# Side-chain swaps in a nanobody against a YCII-related protein

A helical surface that mixes hydrophobic side chains with acids and bases poses a double problem: a binder must cover the nonpolar groups while compensating the charges for any water it displaces. Here a nanobody faced such a site on a bacterial YCII-related domain-containing protein. None of these binders was made or assayed; all structures and binding effects were computed.

Target sequence: MFIIDLKYIVPLEQLDEHMAAHVKYLDKYYKADVFIMSGRKVPRTGGIILAQADSKEILEKIIADDPFHQHKLAKFTITEFIASQSHPDLKGLIR

Starting nanobody: EVQLVESGGGLVQAGGSLRLSCVASGITLSSRLLAWYRQPPGNERDWVATILKSSIEYADSVKGRFTVSRDNAKNTLYLQMNSLEPEDTATYYCWDYDLNIWGQGTLVTVSS

Co-folded model of the target and the binder:
């Protein structure tokens, strides 16, 4: 399991220009069962993506497909963790 | 209280057109990240289109047939659906990204 931390490094107006493309990108990887959950930070300084992938290397290729990465709009930090416990409603989603 | 209300669904012949509306109350839509989703009978919700200002994207299955637009004076989001196919049969929802708020949905049935 992985946490992808996005830190915005440009004004929000530039993020907004690419936001629809970013949402389309998220849908692609939700459908591929890679992304489990995502959302904006509060305050809006970035975003969080909860992901499952076979390796960090595979996830780095997936991150490279994000318009926010391609246009250098955010700094991406990956944290790997072992999903030892979860809410019962999430057990069917976690591999 | 923030509410989104979809309307304009109905029965239409394949090849036909419909325009869906999503009227907002309690917020101003003009600068919000908004989306259309659809849920075919017995299936999960599928993303259809997203709009933020001039940034617009469509699912590949609807691109070229569907157009999203916004009327700020009426505080309304639209989905113009052309060249409808039976596979477009679904309940259509509008969604506000930041509030994670959904409308109740409007049913579209496309008959062959």
């Amino acid at each position: 399991m992985f946490i992808i931390d996005l830190k915005y490094i440009v004004p929000l107006e530039q993020l907004d220009e690419h936001m629809a493309a970013h949402v389309k990108y998220l849908d692609k990887y939700y459908k591929a069962d890679v992304f489990i959950m995502s959302g904006r930070k509060v305050p809006r300084t970035g975003g969080i993506i909860l992901a499952q992938a076979d390796s960090k290397e595979i996830l780095e290729k997936i991150i490279a497909d994000d318009p926010f990465h391609q246009h250098k709009l955010a700094k991406f930090t990956i944290t790997e963790f072992i999903a030892s416990q979860s809410h019962p409603d999430l057990k069917g989603l976690i591999r | 209280e923030v509410q989104l209300v979809e309307s304009g669904g109905g029965l239409v012949q394949a090849g036909g057109s419909l325009r869906l509306s999503c009227v907002a109350s309690g917020i101003t839509l003009s600068s919000r990240l908004l989306a259309w989703y659809r849920q075919p009978p017995g299936n999960e919700r599928d993303w259809v289109a997203t709009i933020l200002k001039s940034s617009i994207e469509y699912a590949d299955s609807v691109k070229g047939r569907f157009t999203v637009s916004r009327d700020n004076a009426k505080n309304t989001l639209y989905l113009q659906m052309n060249s409808l196919e039976p596979e477009d049969t679904a309940t259509y929802y509008c969604w506000d990204y930041d509030l994670n708020i959904w409308g109740q949905g409007t049913l579209v049935t496309v008959s062959s």

Numbering runs sequentially along each chain, without an antibody scheme. Each design made one swap in the baseline, the best design up to that point, and was compared with it.

## S55L

Replacing Ser55 in the binder's CDR2 loop with leucine ranked far lower. Serine had hydrogen-bonded to the backbone of target Glu17 and Ala20 while resting against Glu17. With leucine, no reliable binding geometry emerged, plausibly because its side chain cannot make those bonds.

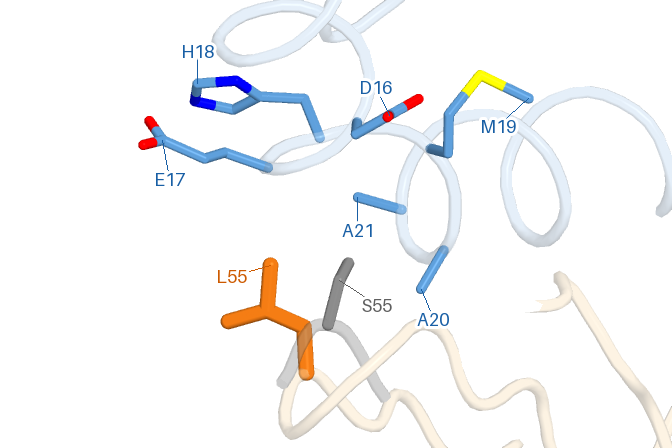
S55L is shown by target residues Asp16 to Ala21, with the old side chain gray, the new one orange and the target's residues blue. The close-ups each come from a single predicted structure, whose polar contacts are dashed; the text goes by what most predictions agree on, which may be fewer bonds.

## Y97H

The CDR3 swap Y97H was predicted to be harmless, but offered no gain and was not kept. Tyrosine had lain against target Val23 and Arg40, whereas histidine only grazed Arg40. The larger ring's packing seemed dispensable in this setting.

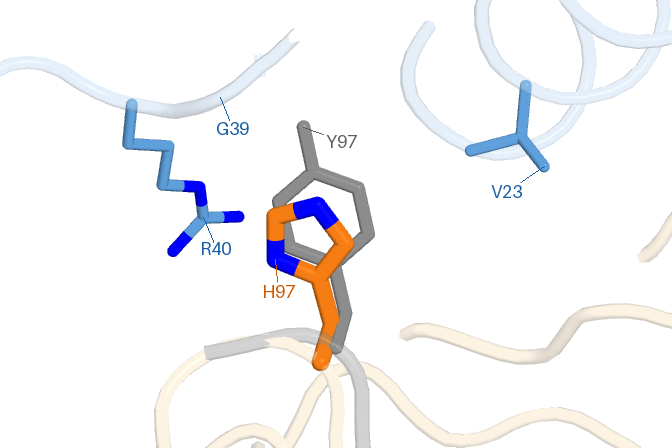
Y97H is shown with target Val23, Gly39 and Arg40.

## L29I

In CDR1, L29I left the ranking about the same. Neither isomer made steady contact with the target. Binder Ser55 lost its hydrogen bond to the target's Ala20 backbone at no evident cost, and the baseline stayed as it was.

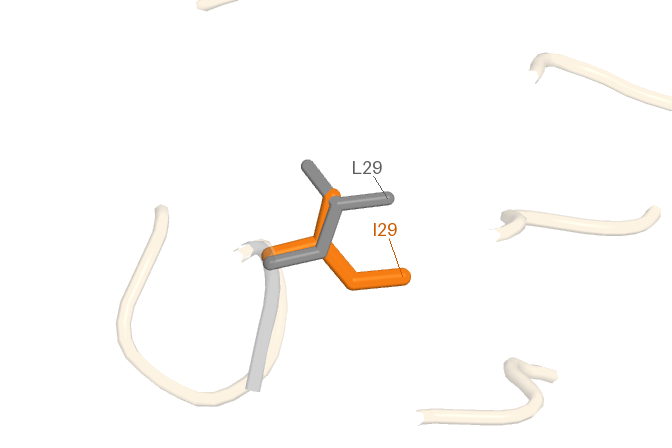
L29I appears with no target residue near enough to draw.

## I56W

The predicted effect of I56W in CDR2 was strongly negative. Isoleucine had only brushed target Ala20, yet the tryptophan design could not be placed with confidence. So slight a contact explains little, though the bulky indole may have disturbed the loop.

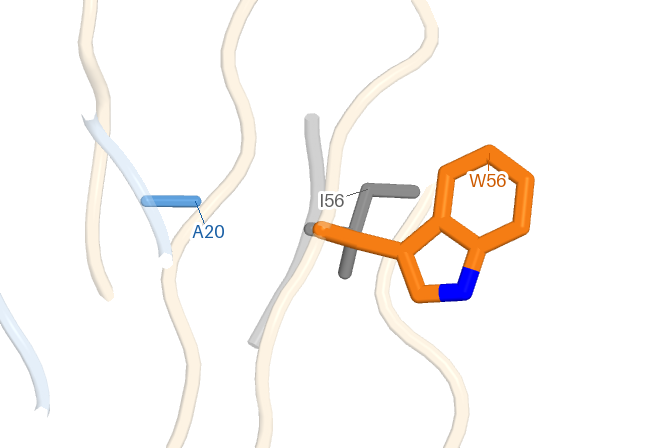
I56W is drawn beside target Ala20.

## Y58H

Changing CDR2's Tyr58 to histidine ranked higher, and this design became the baseline. Both residues hydrogen-bonded to target Lys24 through their own backbone, so the local contacts did not explain the gain. Elsewhere, binder framework residue Asp46 acquired a salt bridge to target Lys31, which may have contributed.

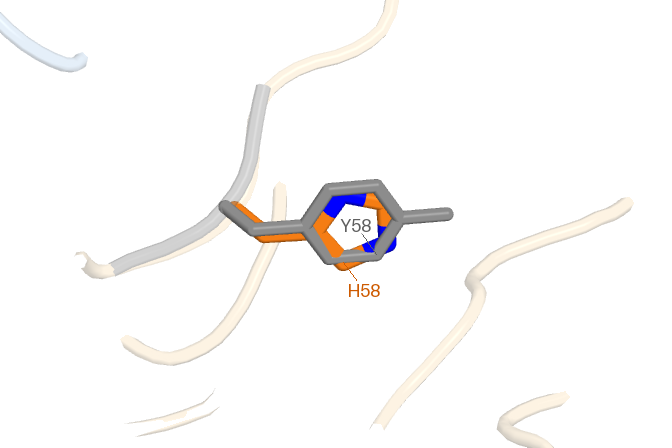
Y58H is shown without target residues, none being close enough to draw.

## S55D

Aspartate at binder position 55 was predicted to be very harmful. Serine's bonds to the target's Glu17 and Ala20 backbone gave way to an uncertain complex. Although small and polar, a carboxylate cannot donate a hydrogen bond as a hydroxyl does, and nearby target acids might repel it.

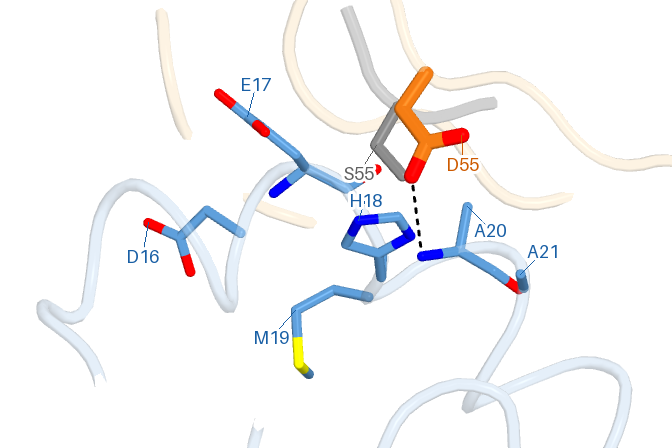
S55D is shown along target residues Asp16 to Ala21.

## S55G

S55G was expected to be a much weaker binder. Glycine removed the side chain that had nestled against target Glu17, and no dependable pose remained. Since glycine adds no bulk, crowding alone could not explain this position's sensitivity; the hydroxyl itself probably mattered.

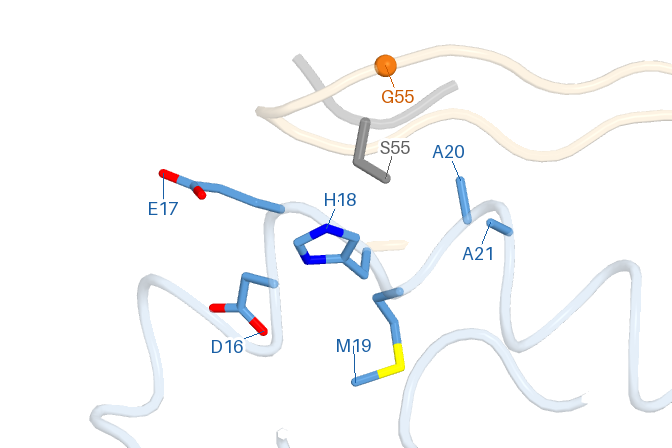
S55G appears with target Glu17, Ala20 and their neighbors.

## L52I

Predicted affinity decreased sharply with L52I in CDR2. Leucine had leaned on target Asp16 and Met19, while its isomer left the binder's placement unresolved. Isoleucine branches closer to the backbone, a shape that may have fitted poorly between loop and helix.

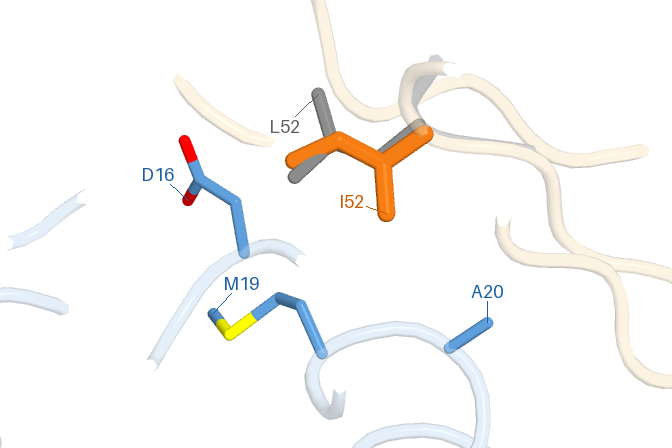
L52I is drawn with target Asp16, Met19 and Ala20.

## D98F

Swapping CDR3's Asp98 for phenylalanine ranked far lower. Aspartate had both touched target Arg40 and formed a salt bridge with it. The neutral ring yielded no convincing complex, suggesting that aromatic surface could not replace the charge pair.

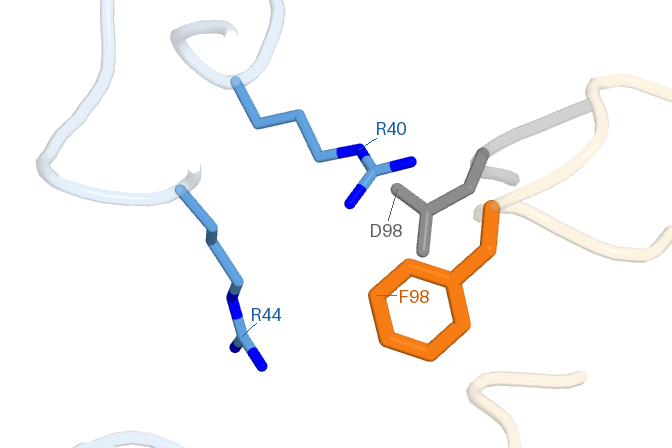
D98F is shown near target Arg40 and Arg44.

## D98Y

Tyrosine at binder position 98 had a strongly negative predicted effect. The acid that had paired with target Arg40 was gone, and the pose was again uncertain. A phenolic hydroxyl apparently did not make up for the missing charge.

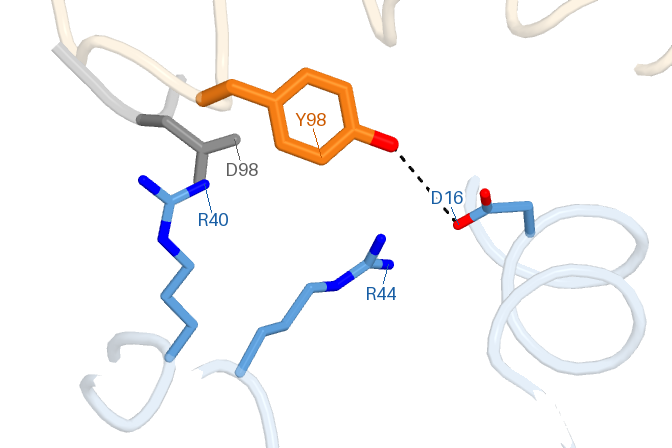
D98Y appears with target Asp16, Arg40 and Arg44.

## S55R

The design carrying S55R in CDR2 ranked far below the baseline. Arginine could in principle pair with target Asp16 or Glu17, but no credible arrangement was found. Its long side chain probably could not reproduce serine's close approach to the target backbone.

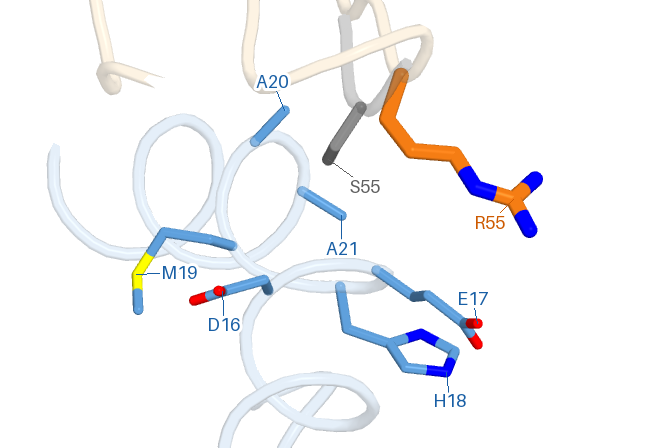
S55R is drawn beside target residues Asp16 to Ala21.

## E57L

E57L, also in CDR2, was predicted to be very harmful. Glutamate had stretched across target Ala20, Ala21 and Lys24, forming a salt bridge with the lysine. Leucine offered hydrocarbon without charge, and the binder had no well-defined position, which pointed to the salt bridge as important.

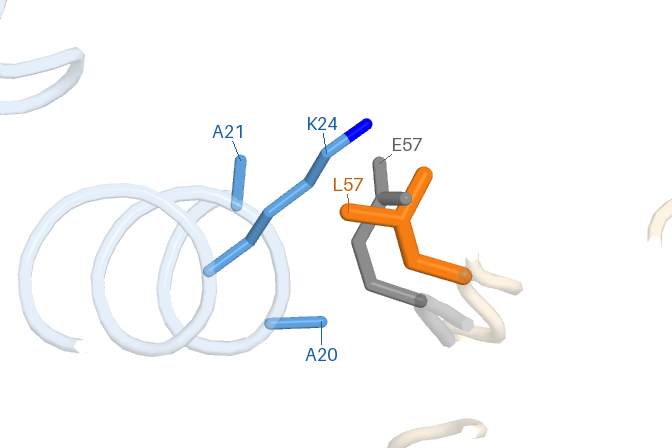
E57L is shown with target Ala20, Ala21 and Lys24.

## T50I

Predicted affinity increased when CDR2's Thr50 became isoleucine. Threonine had contacted target Ala20 and Val23; isoleucine kept both and reached Lys24. Trading a hydroxyl for hydrocarbon probably suited these nonpolar side chains and the lysine's aliphatic stem.

Binder Tyr97 also gained packing against target Met19 and Val23. Meanwhile, target Lys24 lost its hydrogen bond to the binder's His58 backbone and its salt bridge to binder Asp60, so neither seemed essential. T50I joined Y58H in the baseline.

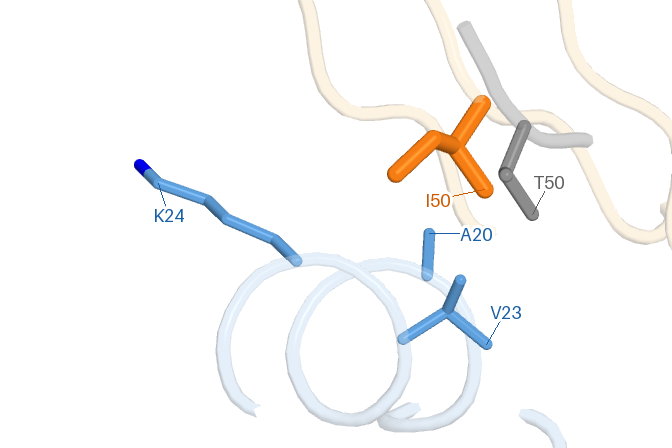
T50I appears beside target Ala20, Val23 and Lys24.

## L52A

Shortening binder Leu52 to alanine was predicted to be helpful. Leucine's packing against target Asp16 and Met19 was replaced by only glancing contact with Met19 and Ala20, but the neighboring residues engaged differently. Binder Lys53 now rested against target Asp16, and binder Ser54 hydrogen-bonded to the backbone of target Asp16 and Glu17, while Ser55 lost its bond to Glu17.

A smaller residue may have let CDR2 settle against the helix, which would also fit the poor result with branched isoleucine. The swap was carried forward, making the baseline T50I/L52A/Y58H.

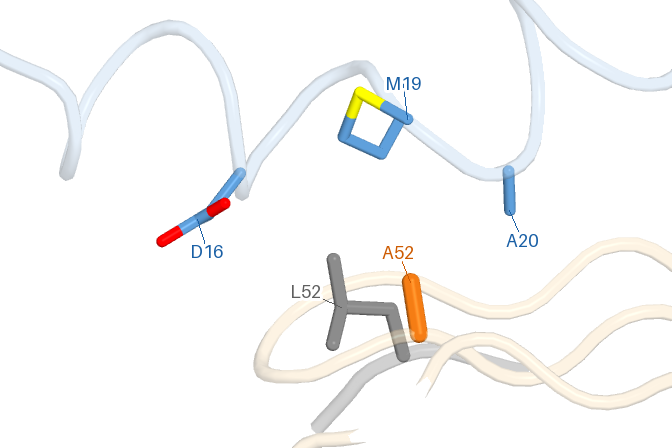
L52A is shown with target Asp16, Met19 and Ala20.

## D98Y on T50I/L52A/Y58H

On this baseline, D98Y ranked far lower. The pose shifted, and tyrosine hydrogen-bonded to target Asp16 and, through its backbone, to Arg40, with the salt bridge gone.

Binder Trp47 gained contact with target Val23, and binder Asp60 paired again with target Lys24, although binder Lys63 brought a like charge near that lysine. Binder Leu33, Tyr37 and Asp46 lost, respectively, packing against target Val23, a hydrogen bond to Asp27 and packing against Lys31. The new contacts apparently could not repay the loss of the Arg40 charge pair.

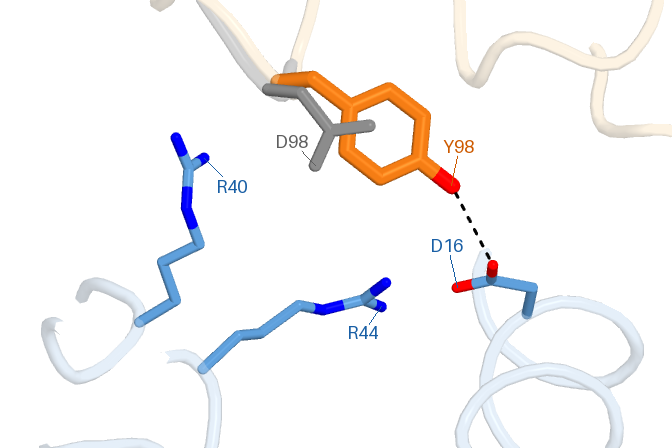
D98Y is shown by target Asp16, Arg40 and Arg44, with the old binder laid onto the new pose.

## L33K

With L33K in CDR1, the nanobody was expected to be a much weaker binder. Leucine had covered target Met19 and Val23, whereas lysine gave no trustworthy complex. Burying a charged amine against those hydrophobic side chains was probably too costly.

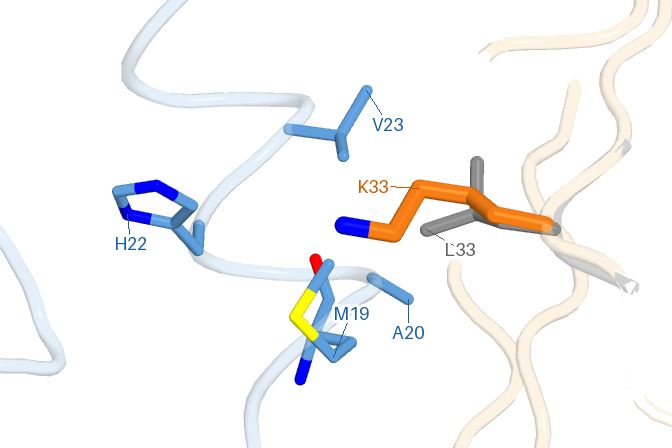
The L33K variant is laid onto the earlier design's pose, near target Met19, Ala20, His22 and Val23.

## S55F

Phenylalanine at binder position 55 greatly decreased predicted affinity. In this baseline, serine had hydrogen-bonded to the backbone of target Asp16 and Ala20 while touching Glu17. The ring left the binding geometry undetermined, consistent with a need for a small hydroxyl-bearing residue.

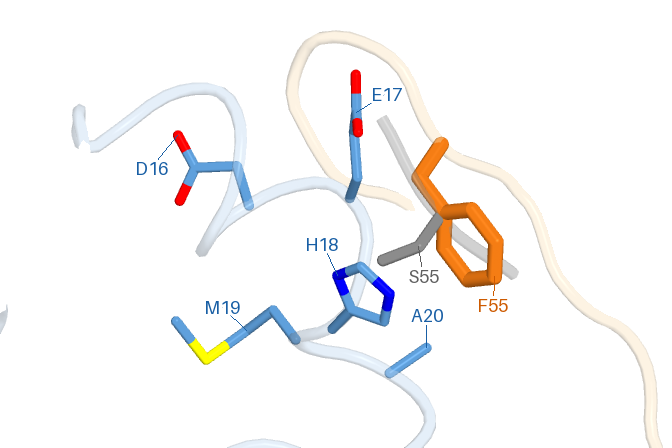
S55F is drawn along target residues Asp16 to Ala20.

## The final design: T50I/L52A/Y58H

The best design carried T50I/L52A/Y58H. It ranked far higher than the start, and its interface was predicted with confidence.

Final nanobody: EVQLVESGGGLVQAGGSLRLSCVASGITLSSRLLAWYRQPPGNERDWVAIIAKSSIEHADSVKGRFTVSRDNAKNTLYLQMNSLEPEDTATYYCWDYDLNIWGQGTLVTVSS

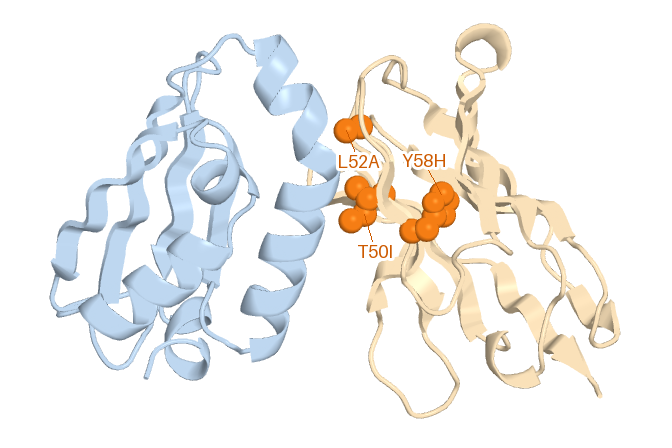
The whole final complex shows the target in pale blue and the binder in pale orange, with side chains that differ from the start as orange spheres.

## What this target wants from a binder

The predictions favored a hydrophobic center, with binder Leu33, Ile50, Trp95 and Tyr97 together covering target Met19, Ala20 and Val23. Isoleucine outranked threonine at position 50, while position 97 tolerated histidine.

Around that center, they favored binder acids facing target bases: Glu57 with Lys24, Asp98 with Arg40 and possibly Asp46 with Lys31, though Asp46 was never swapped. Along the target helix, binder Ser54 and Ser55 bonded to the backbone, with a small alanine preferred at position 52. Histidine was preferred to tyrosine at 58, for unclear reasons.

The binder swaps predicted to be worth avoiding were lysine at 33, isoleucine at 52, tryptophan at 56, and hydrophobic or aromatic replacements for the acids at 57 and 98. Above all, the predictions favored keeping Ser55, where every replacement tried, whether smaller, larger or charged, ranked far lower.